# Substitutions in a minibinder against a Shewanella TusA family sulfurtransferase

The target is a sulfurtransferase TusA family protein from Shewanella.

Target sequence: MQIFDLKTTRCPEAMIYVRRALSSAISDNFKGDLQLRTIEQSMKRDLPYYLAQLEHSDVKLISAITSPLEESVKERWLEDAEAIEDDLLNIDEQIIFNIKFS

Starting minibinder sequence: SMNKRGKEAFYERVIRILRKFFPPKYEEEWREIMEKVKKIVEESDEPEEEIFNPAFDVMFLMLLRVQ

In silico complex, binder last:
């Protein structure tokens, strides 16, 4: 299973990167499981909608799970300069999408 | 077309995205990715927006294959 973590990336960029990633995996004929992680709540609707519009029988959304965003993860993003504190204000959840490429 | 400064600025932006999404785990694999992205940026006559997609593809496909 491979993980693509968008971290604090917001839309429109988050969906731009995800659409590009999915297109690349499909074009490469990737087979396996991909996990996408995001703090962008609009993706709860946007990503499943996009996958449904593709109508690609070999690409399926297996689950979309809201999970706590652990403080240690936030601390690591800040230490690695992947985020600033304003990016994480009142952010305490992430969404984990599991996608299967058959 | 981008001039030399535009290509350098774009390369730095791609590096920042790479660091965010694909933290280094294997130095040799990361070096190879960075060289491929650099070649794409240097060899393209396309607008900056059209260069990003091939560079992102290289990075993401390496993610799928390495981990």
């Amino acid at each position: 299973m491979q993980i693509f973590d968008l971290k604090t990336t917001r839309c429109p960029e988050a969906m731009i990167y995800v659409r590009r990633a999915l297109s690349s995996a499909i074009s490469d004929n990737f087979k396996g499981d991909l996990q996408l992680r995001t703090i962008e709540q609009s993706m709860k609707r946007d990503l499943p909608y996009y996958l449904a519009q593709l109508e690609h029988s070999d690409v399926k959304l297996i689950s979309a799970i809201t999970s706590p965003l652990e403080e240690s993860v936030k601390e690591r993003w800040l230490e690695d300069a992947e985020a600033i504190e304003d990016d994480l204000l009142n952010i305490d959840e992430q969404i984990i999408f599991n996608i299967k490429f058959s | 077309s981008m001039n030399k400064r535009g290509k350098e600025a774009f390369y730095e932006r791609v590096i920042r995205i790479l660091r965010k999404f694909f933290p280094p785990k294997y130095e040799e694999e990361w070096r190879e990715i960075m060289e491929k992205v650099k070649k794409i940026v240097e060899e393209s006559d396309e607008p900056e927006e059209e260069i990003f997609n091939p560079a992102f593809d290289v990075m993401f496909l390496m993610l799928l294959r390495v981990q």

All structures and effects on binding described here are computed by a model, not measured.

Design 1. Val14Thr leaves predicted binding essentially unchanged. This position in the binder's first helix has no stable contact with the target as either valine or threonine, which may be why a polar group of similar size is tolerated. The starting design remains the reference.

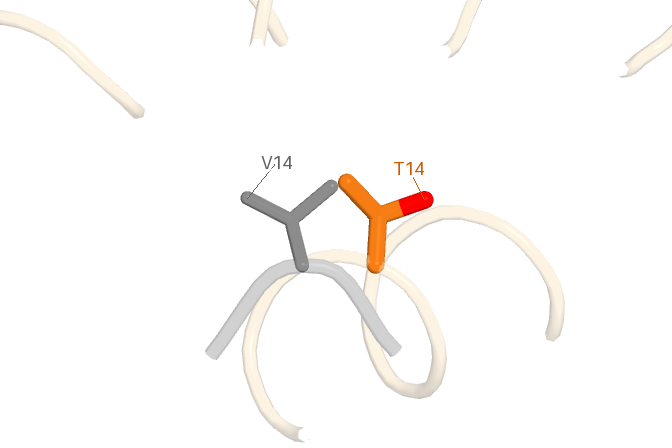
Val14Thr, with the old side chain in gray and the new one in orange; target residues, blue in the close-ups, are too distant to be drawn here. Each close-up shows one of several predicted models, with close polar atoms joined by dashes; a bond that most other predictions lack is treated as absent in the text.

Design 2. Phe56Asp sharply reduces predicted binding. In the reference, this ring on the binder's third helix rests against target Phe4, Tyr17, Arg20 and Ala21. The variant cannot be placed reliably on the target. A short, charged aspartate probably cannot fill this largely nonpolar site and would be costly to bury. Phe56 stays.

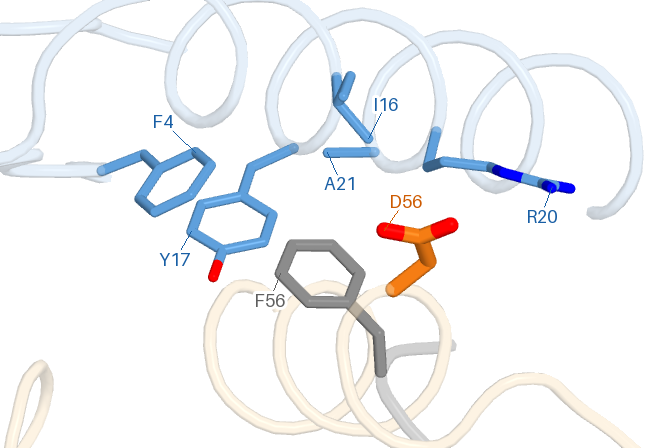
Phe56Asp with target Phe4, Ile16, Tyr17, Arg20 and Ala21.

Design 3. Phe22Lys + Phe60Tyr ranks far worse, and the model finds no convincing complex. Binder Phe22, in a loop, and Phe60, in the third helix, both touch target Phe4 in the reference; Phe60 also meets target Ala21 and Leu34. Either a charge or a hydroxyl could disturb this hydrophobic cluster, and their effects cannot be separated. Neither is kept.

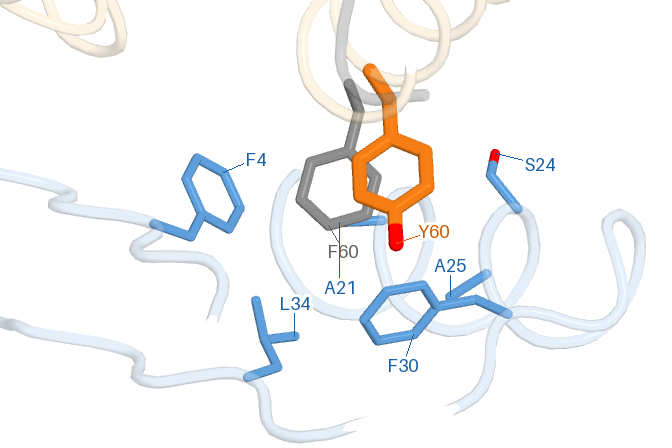
Phe60Tyr with target Phe4, Ala21, Ser24, Ala25, Phe30 and Leu34.

Design 4. With Phe56Lys + Leu64Ile, predicted affinity decreases steeply. The third helix gives up the ring that lies across target Phe4, Tyr17, Arg20 and Ala21, along with a leucine that touches target Gln2, Ala25 and Phe30. No dependable binding arrangement emerges. Design 2 makes the charge at position 56 a plausible cause, although isoleucine may contribute. Both are discarded.

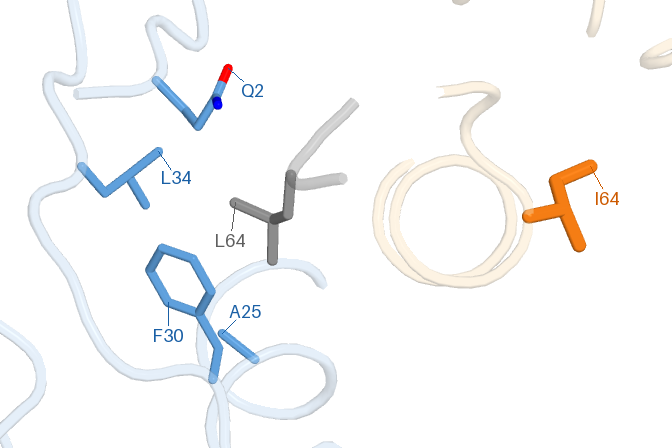
Leu64Ile, with the variant overlaid on the earlier design's pose, beside target Gln2, Ala25, Phe30 and Leu34.

Design 5. Leu64Gln is predicted to weaken binding greatly. Near the end of the third helix, the leucine lies against target Gln2, Ala25 and Phe30 and forms a backbone hydrogen bond to Gln2. With glutamine, the binder's placement becomes uncertain. A polar amide seems a poor replacement for leucine's hydrocarbon surface here, and the reference stands.

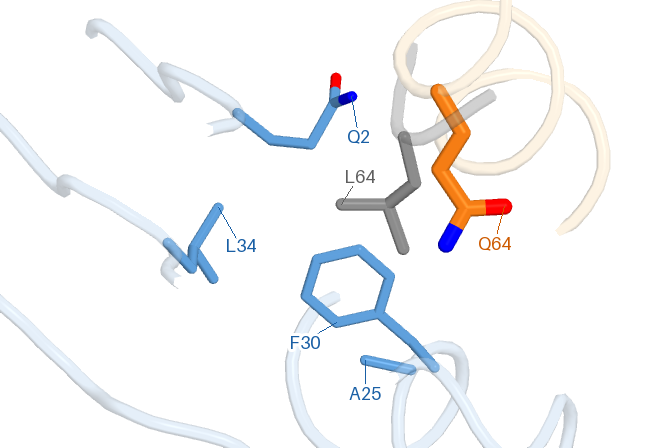
Leu64Gln with target Gln2, Ala25, Phe30 and Leu34.

Design 6. Lys20Pro + Asp57Glu ranks much worse. In the reference, Lys20 of the binder's first helix makes a backbone hydrogen bond to target Lys7, while Asp57 of the third forms a salt bridge with target Arg20 and a hydrogen bond to Ser24. The variant yields no trustworthy complex. Proline may distort the helix, or the longer glutamate may fit poorly. Neither carries forward.

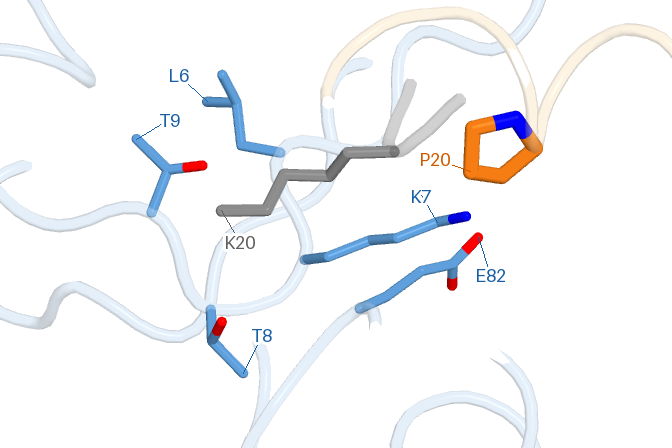
Lys20Pro, with the variant overlaid on the earlier design's pose, beside target Leu6, Lys7, Thr8, Thr9 and Glu82.

Design 7. Asn53Phe greatly improves predicted binding. The asparagine, in the third helix, touches only target Arg20, whereas phenylalanine also reaches Ile16 and Tyr17. The ring likely extends the hydrophobic interface along the target helix, enough to outweigh the loss of binder Leu64's backbone hydrogen bond to target Gln2. This design becomes the reference.

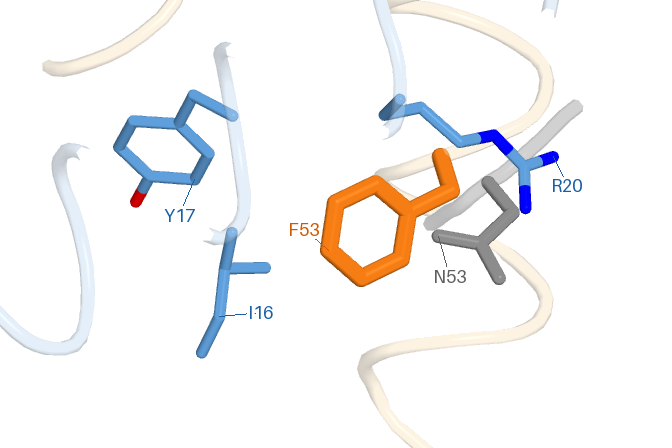
Asn53Phe with target Ile16, Tyr17 and Arg20.

Design 8. For Asp57Ser + Phe60Leu, predicted affinity decreases sharply. Both positions are in the third helix. Serine lacks the charge that pairs with target Arg20, and leucine is smaller than the ring that covers target Phe4, Ala21 and Leu34. Either loss could matter, but the modelled complex is too uncertain to show new contacts. Design 7 remains the reference.

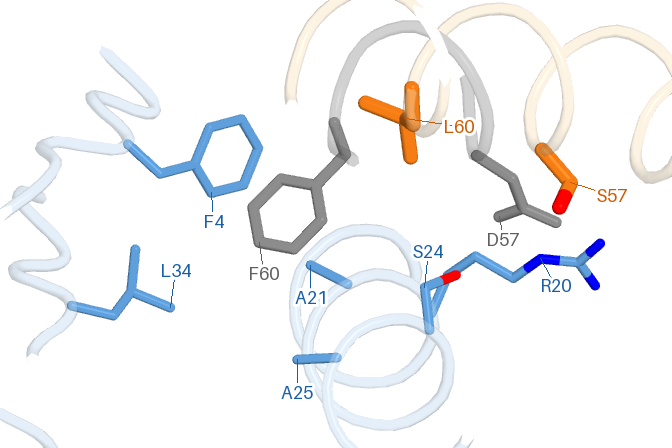
Phe60Leu + Asp57Ser, with the variant overlaid on the earlier design's pose, beside target Phe4, Arg20, Ala21, Ser24, Ala25 and Leu34.

Design 9. Glu42Arg + Leu63Trp ranks better. Position 42, in the second helix, has no lasting target contact before or after. In the third helix, Leu63 only grazes target Gln2 and Ile3, while tryptophan lies against Gln2, Ile3, Phe4 and Leu34 and makes a backbone hydrogen bond to Gln2. Binder Phe60 gains target Ser24 and Ala25, and binder Lys20 trades hydrogen bonds to target Thr8 and Thr9 for contact with Glu82. The broad indole covering the target's strands is a plausible explanation, though it is not tested alone. Both substitutions enter the reference.

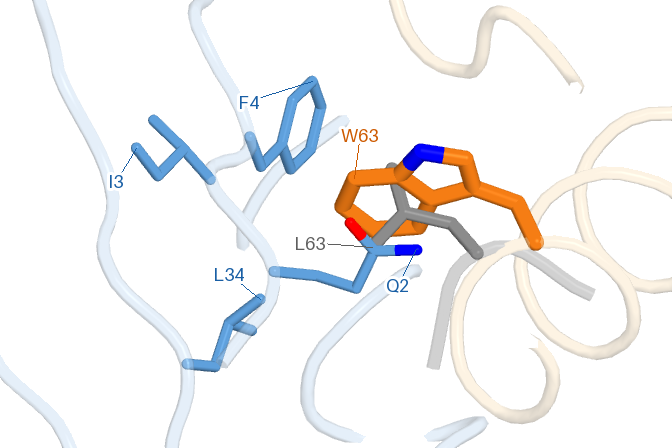
Leu63Trp with target Gln2, Ile3, Phe4 and Leu34.

Design 10. Met62Lys + Trp63Leu strongly reduces predicted binding. Position 62, in the third helix, stays clear of the target. Leucine at 63 retains target Phe4 but loses Ile3, Leu34 and Gln2, including the hydrogen bond, and binder Phe60 shifts from target Ser24 and Ala25 toward Phe4. This fits a role for the large ring, although Lys62 may share responsibility. Design 9 is retained.

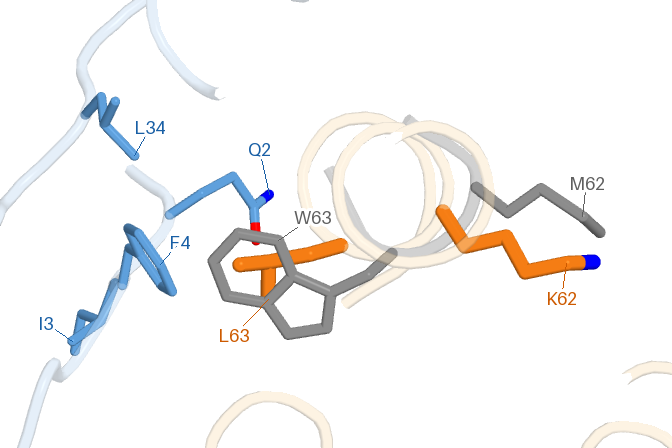
Trp63Leu + Met62Lys with target Gln2, Ile3, Phe4 and Leu34.

Design 11. With Pro54Ala + Met62Ser, predicted affinity increases. Both sit in the third helix, where position 54 only brushes target Arg20 and position 62 makes no stable contact, before or after. Binder Lys20 loses its packing against target Lys7, and binder Arg65 loses a hydrogen bond to the backbone of target Asp28, so contacts do not explain the gain. Replacing proline may make the helix more regular, but neither substitution is isolated. This is the new reference.

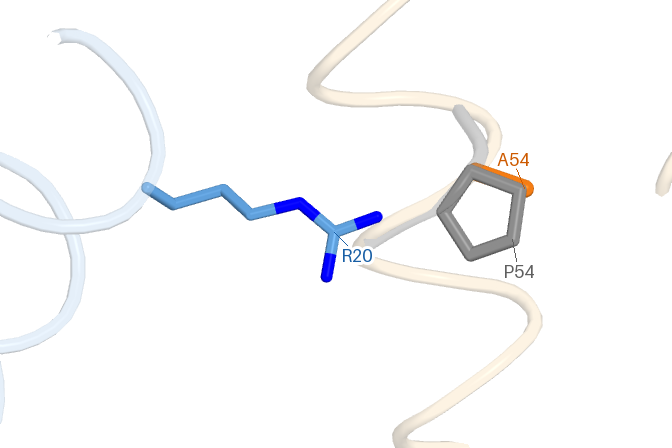
Pro54Ala with target Arg20.

Design 12. Asn3Ser ranks about level with the reference. The position is in the loop at the binder's N-terminus, and neither small polar side chain engages the target consistently. The substitution is not adopted.

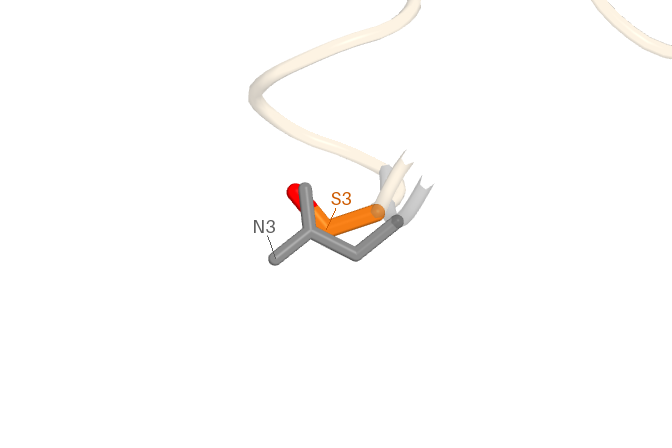
Asn3Ser, with no target residue near enough to be drawn.

Design 13. Ile17Val + Leu64Thr is predicted to weaken binding substantially. Position 17, in the first helix, skims target Tyr17 with either side chain, and Thr64 keeps leucine's contact with target Phe30. Elsewhere, binder Phe53 loses target Tyr17, and binder Met59 and Phe60 take over from Phe22 against target Phe4. The smaller side chains may let the interface settle less favorably, but neither can be singled out. Design 11 stays the reference.

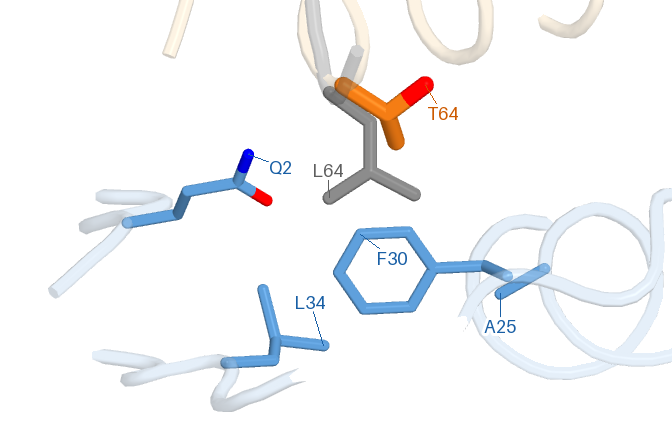
Leu64Thr with target Gln2, Ala25, Phe30 and Leu34.

Design 14. Predicted binding is much reduced by Phe22Leu + Phe53Ile. The loop leucine still touches target Phe4, but Ile53 in the third helix keeps only target Arg20, losing Ile16 and Tyr17. Since asparagine also misses those residues, position 53 appears to need the reach of a ring rather than hydrophobicity alone. Leu22 may add to the decline, and both phenylalanines stay.

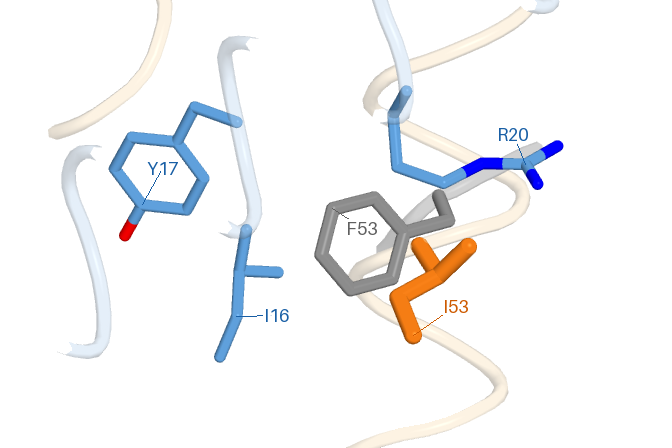
Phe53Ile with target Ile16, Tyr17 and Arg20.

Design 15. Asp57Glu + Leu64Tyr ranks far below the reference. In the third helix, glutamate preserves the salt bridge to target Arg20, while tyrosine keeps target Phe30 and adds Gln2 and a hydrogen bond to the Lys31 backbone. However, binder Phe56 loses target Arg20 and Ala21, and binder Phe22 loses target Phe4. The larger side chains may gain their contacts at the expense of central packing. The pair is dropped.

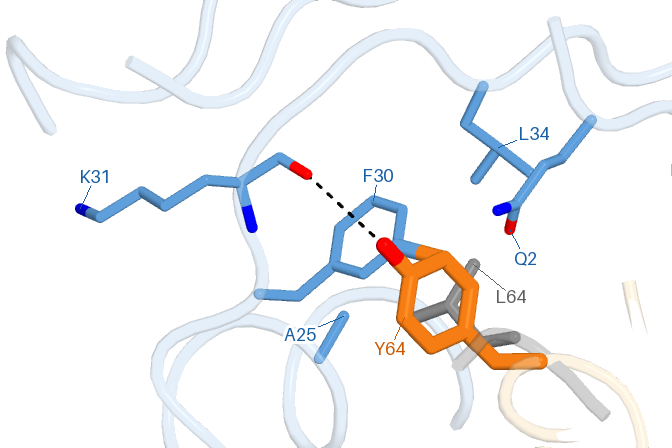
Leu64Tyr with target Gln2, Ala25, Phe30, Lys31 and Leu34.

Design 16. Phe52Tyr + Leu61Ser brings a large decrease in predicted affinity. Both are third-helix positions. Tyr52 still rests on target Tyr17 and adds a hydrogen bond to it, while Ser61 replaces leucine's packing against target Ser24 and Asp28 with a hydrogen bond to Asp28. Binder Trp63 loses its backbone bond to target Gln2, and binder Phe22 leaves target Phe4. The new polar contacts, which compete with water, apparently do not repay these losses. The reference is unchanged.

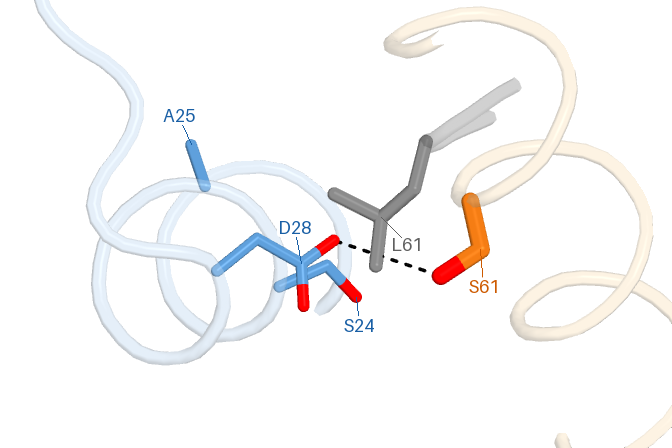
Leu61Ser with target Ser24, Ala25 and Asp28.

Design 17. Arg31Lys makes no appreciable difference to predicted binding. It preserves a positive charge in the second helix, at a position where neither side chain holds a contact with the target. Arg31 is kept.

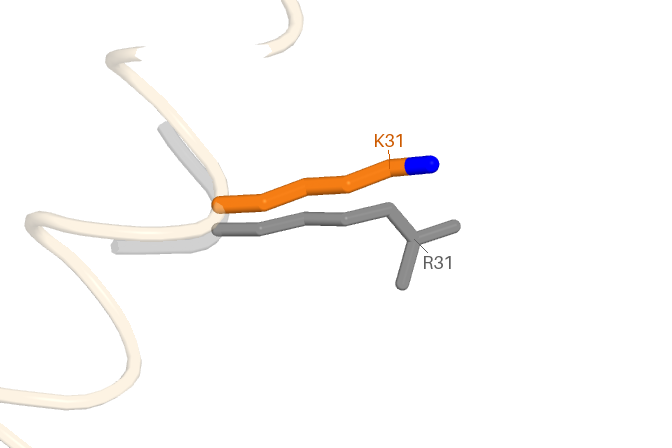
Arg31Lys, with no target residue near enough to be drawn.

Design 18. Phe56Val + Leu61Ile is predicted to weaken binding considerably. Valine keeps target Tyr17 but no longer reaches Phe4, Arg20 or Ala21, and isoleucine only grazes target Ser24 and Asp28, where leucine sits snugly. Both replacements are hydrophobic, so size and shape are the likely problem, perhaps with a cost from placing beta-branched residues in the third helix. Neither is adopted.

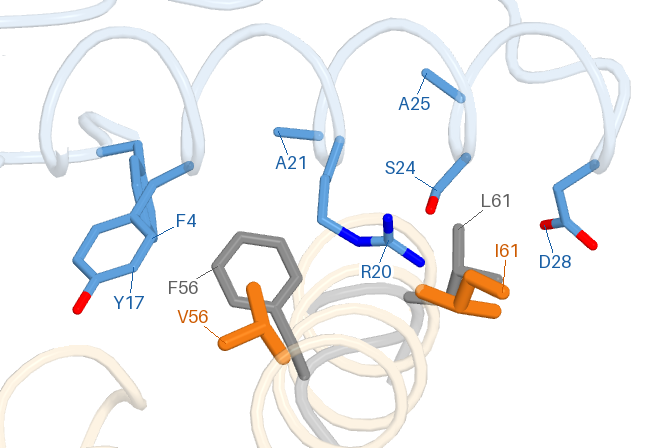
Phe56Val + Leu61Ile with target Phe4, Tyr17, Arg20, Ala21, Ser24, Ala25 and Asp28.

The best design overall is Design 11, which carries Glu42Arg + Asn53Phe + Pro54Ala + Met62Ser + Leu63Trp. It ranks far better than the starting design, and its interface is predicted with confidence.

Final sequence: SMNKRGKEAFYERVIRILRKFFPPKYEEEWREIMEKVKKIVRESDEPEEEIFFAAFDVMFLSWLRVQ

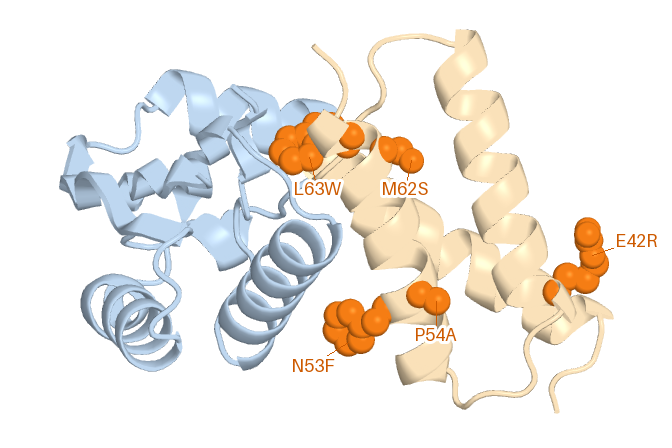
The final complex, with the target in pale blue, the binder in pale orange and side chains that differ from the start as orange spheres.

For this target, the predictions favor a binder helix that lays large hydrophobic side chains across the target's helix and adjoining strands. Binder Phe53 covers target Ile16, Tyr17 and Arg20, and Phe56 spans target Phe4, Tyr17, Arg20 and Ala21; single substitutions support both rings. Binder Phe60 lies over target Ala21, Ser24 and Ala25, while Trp63 covers target Gln2, Ile3, Phe4 and Leu34. Binder Phe21, Phe22 and Phe52 complete the aromatic cluster around target Phe4 and Tyr17.

Leucine is favored at binder position 61, against target Ser24 and Asp28, and at 64, against target Phe30. The best design also pairs binder Asp57 with target Arg20 and binder Arg65 with target Asp28, and keeps binder Lys20 beside target Lys7 and Glu82. These preferences are less certain where positions change only in pairs or not at all.

The predictions argue against shrinking the rings, putting charged or polar groups on the hydrophobic face, and trading close packing for extra hydrogen bonds. Alanine is favored over proline at binder position 54, at least together with Ser62, while conservative substitutions away from the interface, at 3, 14 and 31, offer no clear gain.